# An antibody Fv against a putative zinc ribbon protein

The antibody covers a surface made of helices and neighbouring loops on a putative zinc ribbon domain-containing protein from unclassified Bacteroidota. Its heavy-chain CDR3 meets a helix, while the light-chain loops reach across both the helical face and the loops.

Target sequence: MEKQICQSCGITLTEENKGLNADKSQNEEYCHYCFNYGEFTEPKMTLDLQIKKLSEMAISNFNLSEDEALTMAKKTLPKLKRWQH

Starting Fv: VH: QVQLQETGGGLVQPGGSMKISCVTSGFTFSTSTMSWVRQSPGKGLEWVAEIDSEEDEYTTYYAPSVKGRFTVSRDDSQNMVYLQMNNLRAEDTGIYYCAQALRRGAPLAYWGQGTTVTVSS VL: DIVLTQTPLTLPVSPGQRATISCRASQSLSILGLNFLNWYQQKPGQPPKLLVHAATSLESGVPARFSGSGSGTDFTLTIHPVEPEDFATYYCQQNIEYPWTFGGGTKLEIK

Here is the predicted structure of the unmutated complex.
Amino acid sequence: MEKQICQSCGITLTEENKGLNADKSQNEEYCHYCFNYGEFTEPKMTLDLQIKKLSEMAISNFNLSEDEALTMAKKTLPKLKRWQH
Amino acid sequence: QVQLQETGGGLVQPGGSMKISCVTSGFTFSTSTMSWVRQSPGKGLEWVAEIDSEEDEYTTYYAPSVKGRFTVSRDDSQNMVYLQMNNLRAEDTGIYYCAQALRRGAPLAYWGQGTTVTVSS
Amino acid sequence: DIVLTQTPLTLPVSPGQRATISCRASQSLSILGLNFLNWYQQKPGQPPKLLVHAATSLESGVPARFSGSGSGTDFTLTIHPVEPEDFATYYCQQNIEYPWTFGGGTKLEIK
């Protein structure tokens, strides 16, 4: 079974956390924290801010150094669709 | 040797106010995030409020059930955290624990013994 | 708010047996393989004690007979073998989004 992740924040997608398209159907690429009714909930969010947010969460919960957490976030988040240019 | 001690609980009427305190020792208070968690009689645990360290600009967070009525604050010079509770309701009755997290968003590593707040006519 | 549903509500076991406690979240607690689910133990008259953070990481001093597992929305705390001092109430808690929420608890009782 294939695991889908939010292409903005990386949260694992479930039937309960998918965002909504403009027509209120479920979006298959973004979670409801990031995307709702066809629009990003935080349209001014940047990749740098998302990296900072994920790295802080990782430090708090996974015994990573600041450098390890930052390296992990910089490696993984840019691969997500929202942050690719 | 980590210690957290809550004080100030007691009986209060609905609509009343109360301030509870927590004095701490044995860990670096100034870099810790401090939380209040309550436990209702016969119920489980409910996170109530928390306040970040100075590094995170003392940002405060509240559960929806208490927002606008409760104010969390801290005094780093005395290693103390406070909870001002206004417009108290019967559902605010419970044991109030002070708890420490190493940093913002971390699990609650150390807990005090709790102080009982009873809101009753 | 994220709802955490624990099962069973009460778990009777005999010392020496395996206890398995489930926590199901209403939304995912996983970001890129990082799990934001913690377990606490509470004995009568005492505050909760953190046992496990990040779903699987045992706190210092917690015996190896405790183990956490799971990802996404389904998480498990396992105690094997159960010892007399393990009879307590166990709570899961999520720290992925505010407000932080706890499960309703599972009371581990002597059979």

Numbering is sequential along each chain. All structures and outcomes here are computed predictions, not measurements. Each mutant is built on, and compared with, the working design, the best one so far.

## The light-chain CDR1 and heavy-chain CDR3

Light-chain F36S replaces a ring that lies against target M57 and N61. The mutant scores level with the working design and is set aside. Serine hydrogen-bonds to target N61 and touches F62. Elsewhere, light-chain I31 gains packing while light-chain Q27 and S28 lose hydrogen bonds, so gains and losses may cancel.

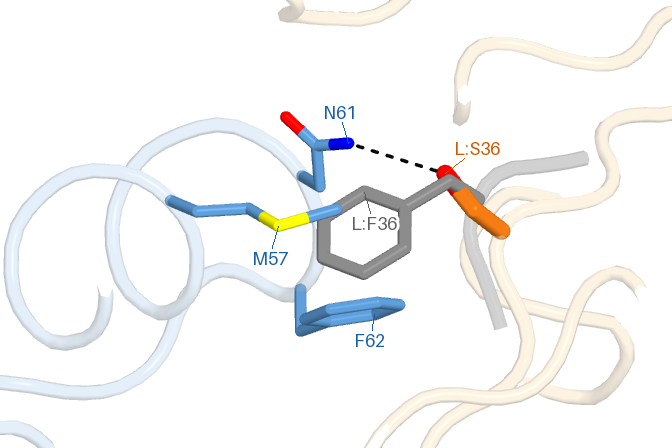
Light-chain F36S beside target M57, N61 and F62, with the old side chain gray, the new one orange and target residues blue. These views use one predicted model apiece and draw its polar contacts as dashes; the description keeps to bonds found in a majority of the models.

Heavy-chain G105E comes with light-chain L32H. The glycine's backbone hydrogen-bonds to target N61; the leucine pairs backbones with target G10 and rests against G10 and L77. Together the edits are predicted to impair binding. The model cannot place this mutant reliably, and either polar replacement could be responsible.

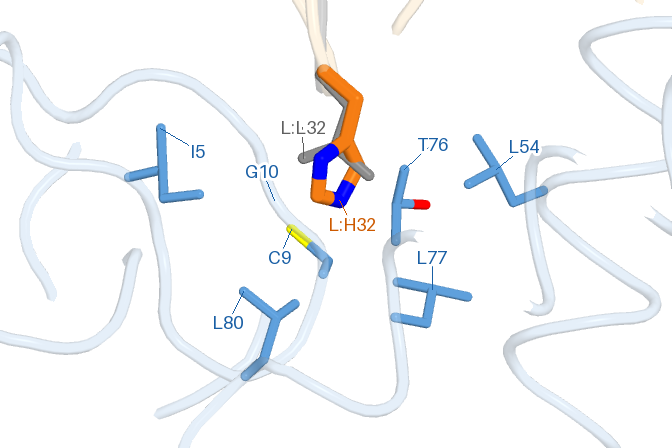
Light-chain L32H near target G10, T76 and L77.

Light-chain F36V again removes the ring from target M57 and N61. This mutant scores below the working design, and its position on the target is uncertain. Since serine is tolerated, size alone is an unlikely explanation; valine may lose the ring's packing without offering a hydrogen bond in exchange.

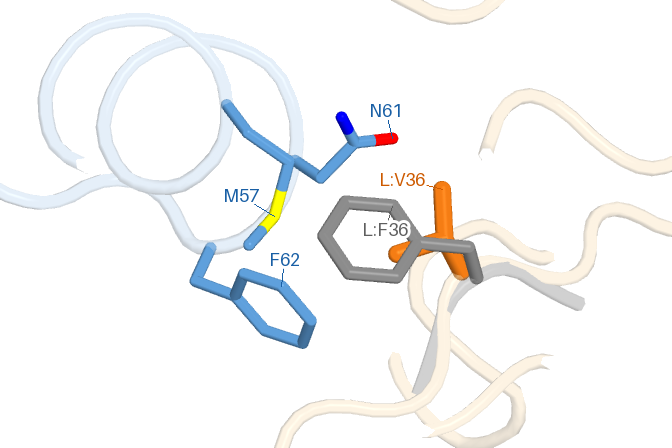
Light-chain F36V with target M57, N61 and F62.

Light-chain I31T alters a side chain nestled against target G10, I11 and M57. Binding is predicted to suffer. No dependable arrangement emerges, but a shorter side chain bearing a hydroxyl plausibly suits this nonpolar patch poorly.

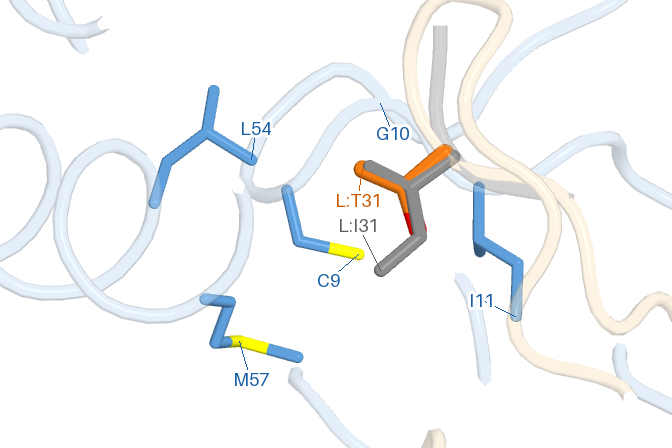
Light-chain I31T near target G10, I11 and M57.

Heavy-chain R103H changes an arginine that lies along target I59 and S60 and hydrogen-bonds to the I59 backbone. The predicted effect is neutral, and the edit is not kept. Histidine touches only target S60, and light-chain I96 loses contact with target I11. The arginine's hydrogen bond appears dispensable.

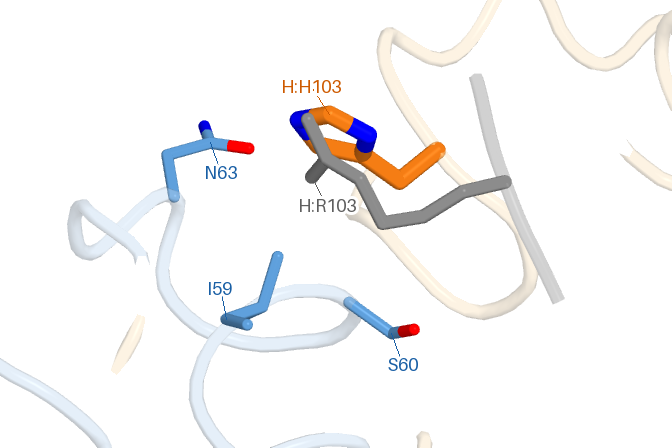
Heavy-chain R103H beside target I59, S60 and N63.

Heavy-chain R104A and light-chain I31A shorten, respectively, a residue whose backbone bonds to target S60 and the isoleucine on target G10, I11 and M57. The pair scores far below the working design, with no trustworthy docking. Lost nonpolar bulk at light-chain 31 would agree with the threonine result, but the arginine may matter too.

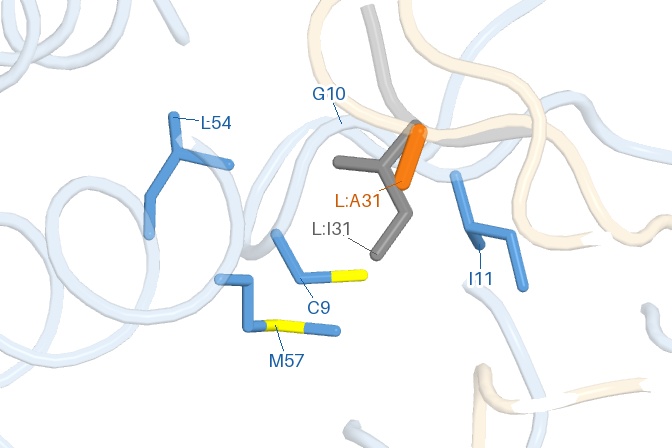
Light-chain I31A, laid onto the earlier design's pose, near target G10, I11 and M57.

Light-chain I31M/F36I changes the residues on target G10 and I11 and on target N61, both of which also touch M57. It is predicted to impair binding severely, and the complex is too uncertain to read. Both replacements are hydrophobic, so shape probably matters. Isoleucine shares the β-branch of the valine tried at light-chain 36, though methionine cannot be cleared.

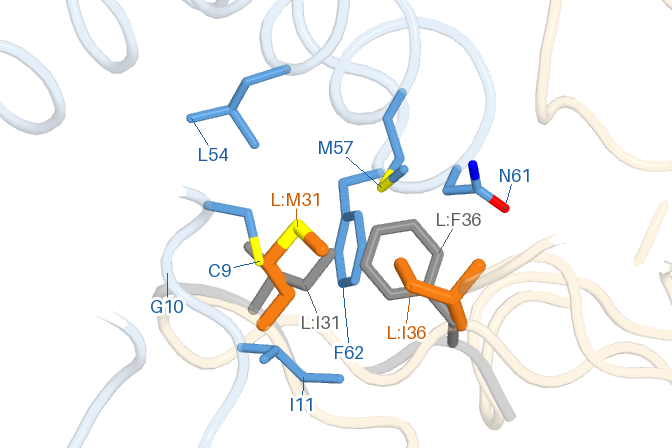
Light-chain I31M/F36I among target G10, I11, M57, N61 and F62.

## The light-chain CDR1 and CDR3

Light-chain L32H/E97M replaces the leucine on target G10 and L77 and a glutamate that both touches and hydrogen-bonds to target Y33. It scores below the working design, without a well-defined binding mode. Both mutants carrying this histidine fare poorly, suggesting that the site prefers leucine, but neither tests it alone.

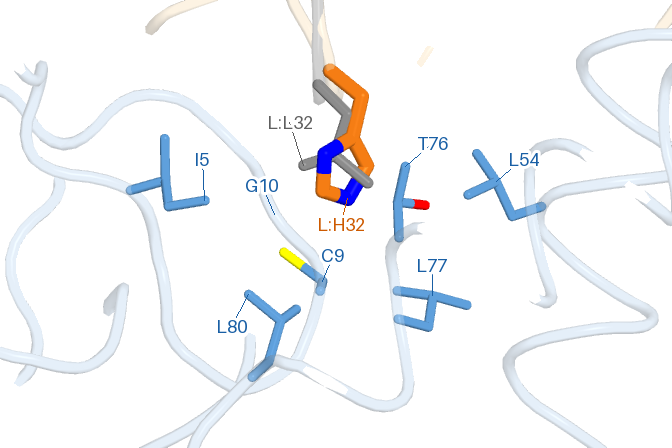
Light-chain L32H with target I5, G10 and L77.

Light-chain L34Y enlarges a residue that contacts target A58 and F62. Predicted binding is essentially unchanged, so leucine stays. Tyrosine keeps target F62 and exchanges A58 for M72, while light-chain I31 loses target M57. There seems to be room for a ring, but no net reward.

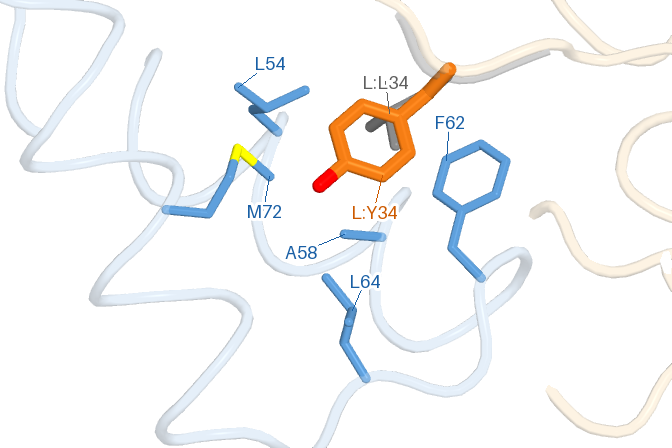
Light-chain L34Y near target A58, F62 and M72.

Light-chain I96L moves the branch point of a side chain resting on target I11. The mutant scores above the working design and takes its place. Leucine only grazes target I11, Y33 and M57, and light-chain I31 loses its M57 contact, so the contacts do not explain the gain.

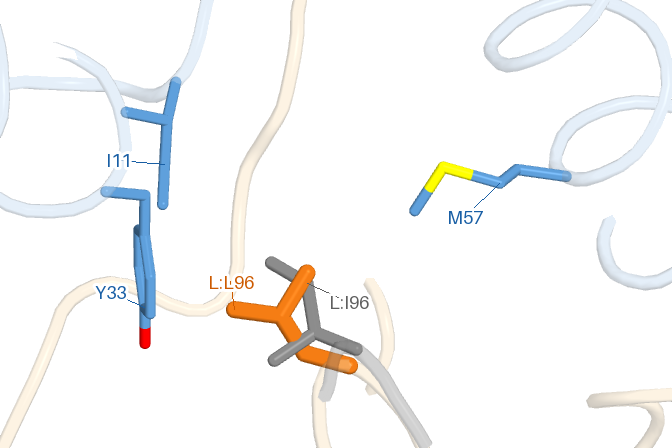
Light-chain I96L beside target I11, Y33 and M57.

## The heavy-chain CDR3 and the target helix

Heavy-chain G105Y is paired with light-chain E97M. In the working design the glycine just brushes target S60, and the glutamate touches and hydrogen-bonds to target Y33. The combination is predicted to improve binding, and both edits are carried forward.

The tyrosine lies across target K53, E56 and M57, with its backbone bonded to N61, while the methionine retains nonpolar contact with target Y33. Heavy-chain R104 gains a salt bridge to target E56, although it also nears target K52 and heavy-chain D56 nears target E56, both like-charge pairings. Light-chain S28 loses its bond to target T12, and light-chain L34 leaves target A58. Covering the helix with a ring is an attractive explanation, but neither edit is isolated.

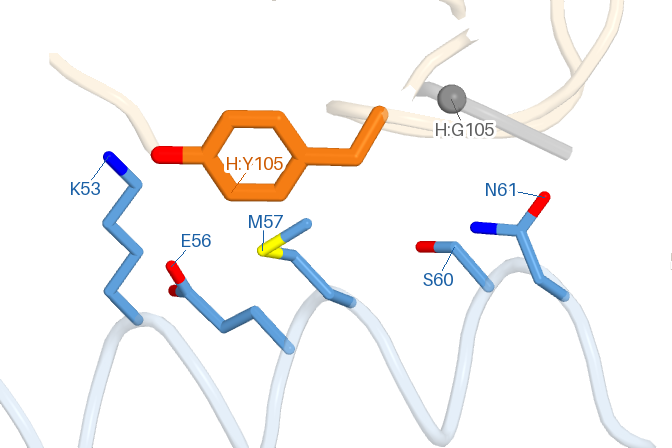
Heavy-chain G105Y with target K53, E56, M57 and N61.

Heavy-chain R104S removes the arginine that bridges to target E56, sits near K52 and bonds through its backbone to S60. The result scores far below the working design. Serine preserves the backbone bond, so the loss points to the side chain: the salt bridge probably outweighs any repulsion from target K52.

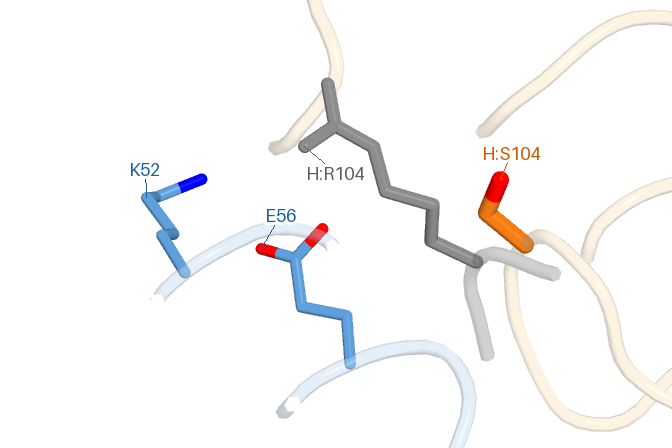
Heavy-chain R104S near target K52 and E56.

Heavy-chain Y105R comes with light-chain S30G, changing the ring on target K53, E56 and M57 and a serine that pairs backbones with target T12. The prediction is for impaired binding. Both positions keep their backbone bonds, but arginine packs only against target M57 and brings positive charge close to K53. Light-chain I31 and L32 also lose target L54 and T76, respectively. Repulsion and reduced packing are plausible causes, as is added flexibility from glycine.

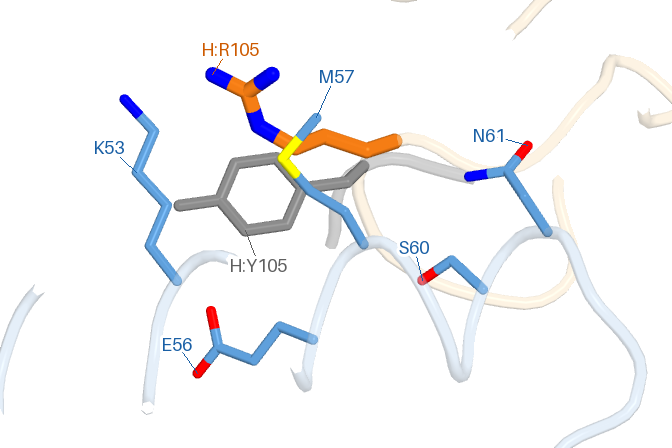
Heavy-chain Y105R beside target K53, E56 and M57.

## Around the contact surface

Light-chain A55V changes a CDR2 residue with no persistent target contact. It scores above the working design and is adopted. Valine makes no lasting contact either, so any benefit is presumably indirect.

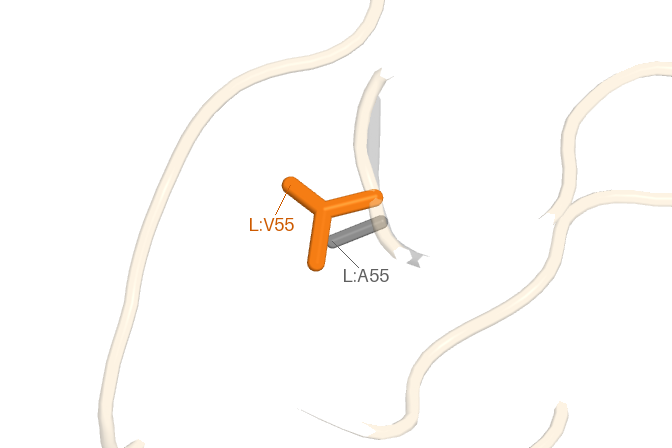
Light-chain A55V, with no target residue close enough to draw.

Heavy-chain A109D introduces charge at a CDR3 position that has no stable contact with the target. The mutant scores about the same as the working design and is not retained. Aspartate also stays clear of the target, consistent with the lack of effect.

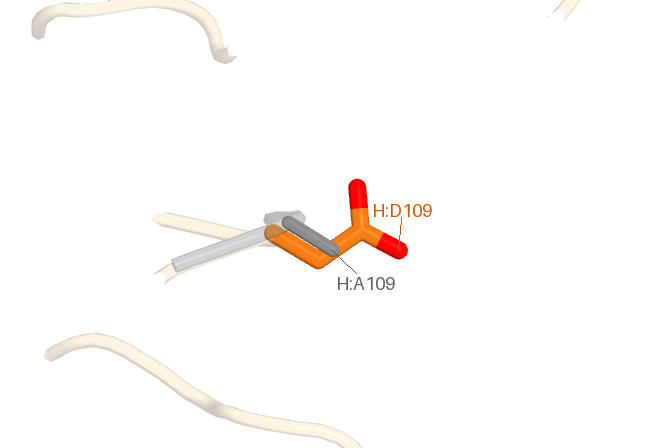
Heavy-chain A109D, with no target residue near enough to show.

## The loops on either side of target M57

Heavy-chain P107R replaces a proline in light contact with target S60 and N61. It is predicted to impair binding sharply. Arginine hydrogen-bonds to the target S60 backbone, and light-chain I31 and L32 regain contacts with target M57 and G10. However, heavy-chain Y105 loses its packing on target K53 and its bond to N61, and light-chain Q27 loses packing on target Y33. Proline may hold the loop in the shape that seats the tyrosine.

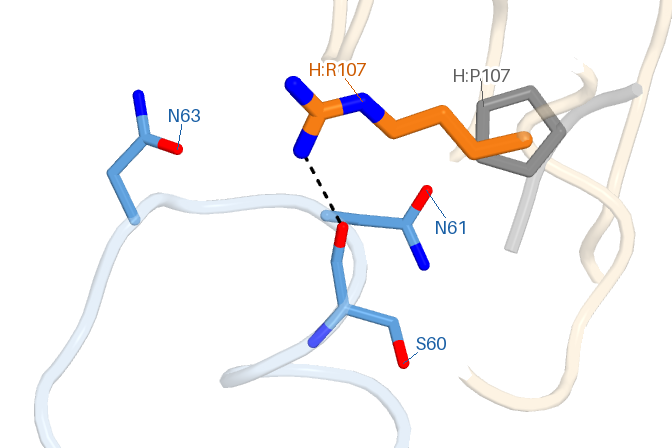
Heavy-chain P107R near target S60, N61 and N63.

Heavy-chain A109D returns alongside light-chain I31L. The alanine makes no steady contact, while the isoleucine now touches target G10, I11 and L54. The mutant scores above the working design and replaces it.

Leucine keeps those contacts and also reaches target M57. Light-chain L32 recovers its backbone bond to target G10 but leaves T76, and light-chain Q27 bonds to target N17. Aspartate remains out of contact and was neutral alone, so leucine is the likely contributor. Its shape may fill this patch better than the shorter threonine and alanine or the flexible methionine.

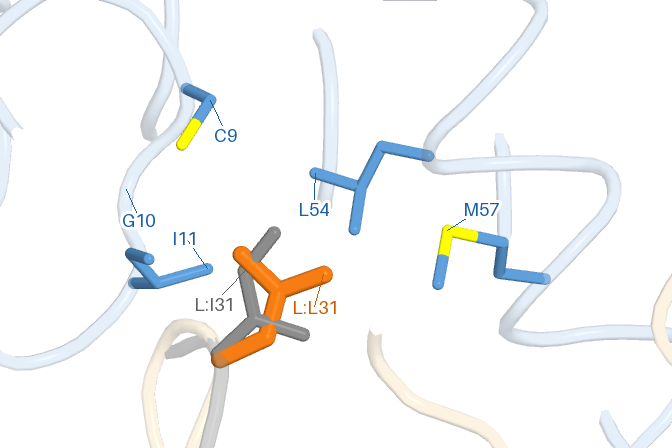
Light-chain I31L among target G10, I11, L54 and M57.

## The assembled interface

The best design overall carries heavy-chain G105Y/A109D and light-chain I31L/A55V/I96L/E97M. It scores far above the starting Fv, and its interface is modelled with confidence.

Final Fv: VH: QVQLQETGGGLVQPGGSMKISCVTSGFTFSTSTMSWVRQSPGKGLEWVAEIDSEEDEYTTYYAPSVKGRFTVSRDDSQNMVYLQMNNLRAEDTGIYYCAQALRRYAPLDYWGQGTTVTVSS VL: DIVLTQTPLTLPVSPGQRATISCRASQSLSLLGLNFLNWYQQKPGQPPKLLVHAVTSLESGVPARFSGSGSGTDFTLTIHPVEPEDFATYYCQQNLMYPWTFGGGTKLEIK

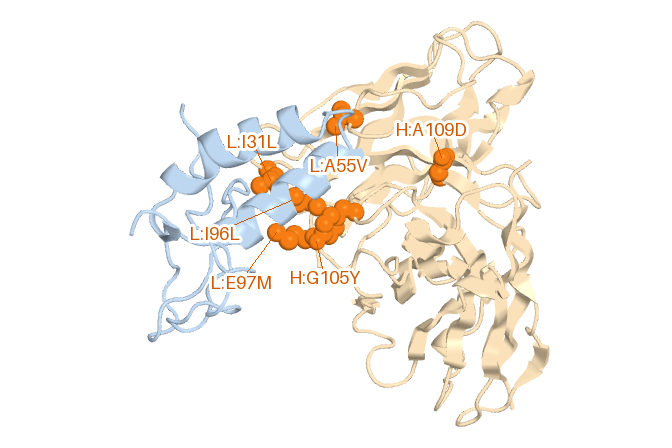
The final complex, with the target pale blue, the binder pale orange and the changed side chains as orange spheres.

Along the target helix, the predictions favor arginine at heavy-chain 104 to pair with target E56, and proline at heavy-chain 107, probably for loop shape. Tyrosine at heavy-chain 105 covers target K53, E56 and M57, although its evidence comes from paired edits. Backbone hydrogen bonds to target S60 and N61 accompany these side chains.

For the nonpolar patch of target G10, I11, L54 and M57, they favor leucine at light-chain 31, flanked by light-chain 30 and 32 pairing backbones with target T12 and G10. Leucine at light-chain 96 and methionine at light-chain 97 lie against target I11, with the methionine also on Y33. Valine at light-chain 55 is favored without touching the target, and heavy-chain 103 and light-chain 34 allow some variation.

The predictions argue against serine at heavy-chain 104, arginine at heavy-chain 107, threonine at light-chain 31 and valine at light-chain 36. Less certainly, because those edits came in pairs, they also discourage charge at heavy-chain 105, alanine or methionine at light-chain 31, histidine at light-chain 32 and isoleucine at light-chain 36.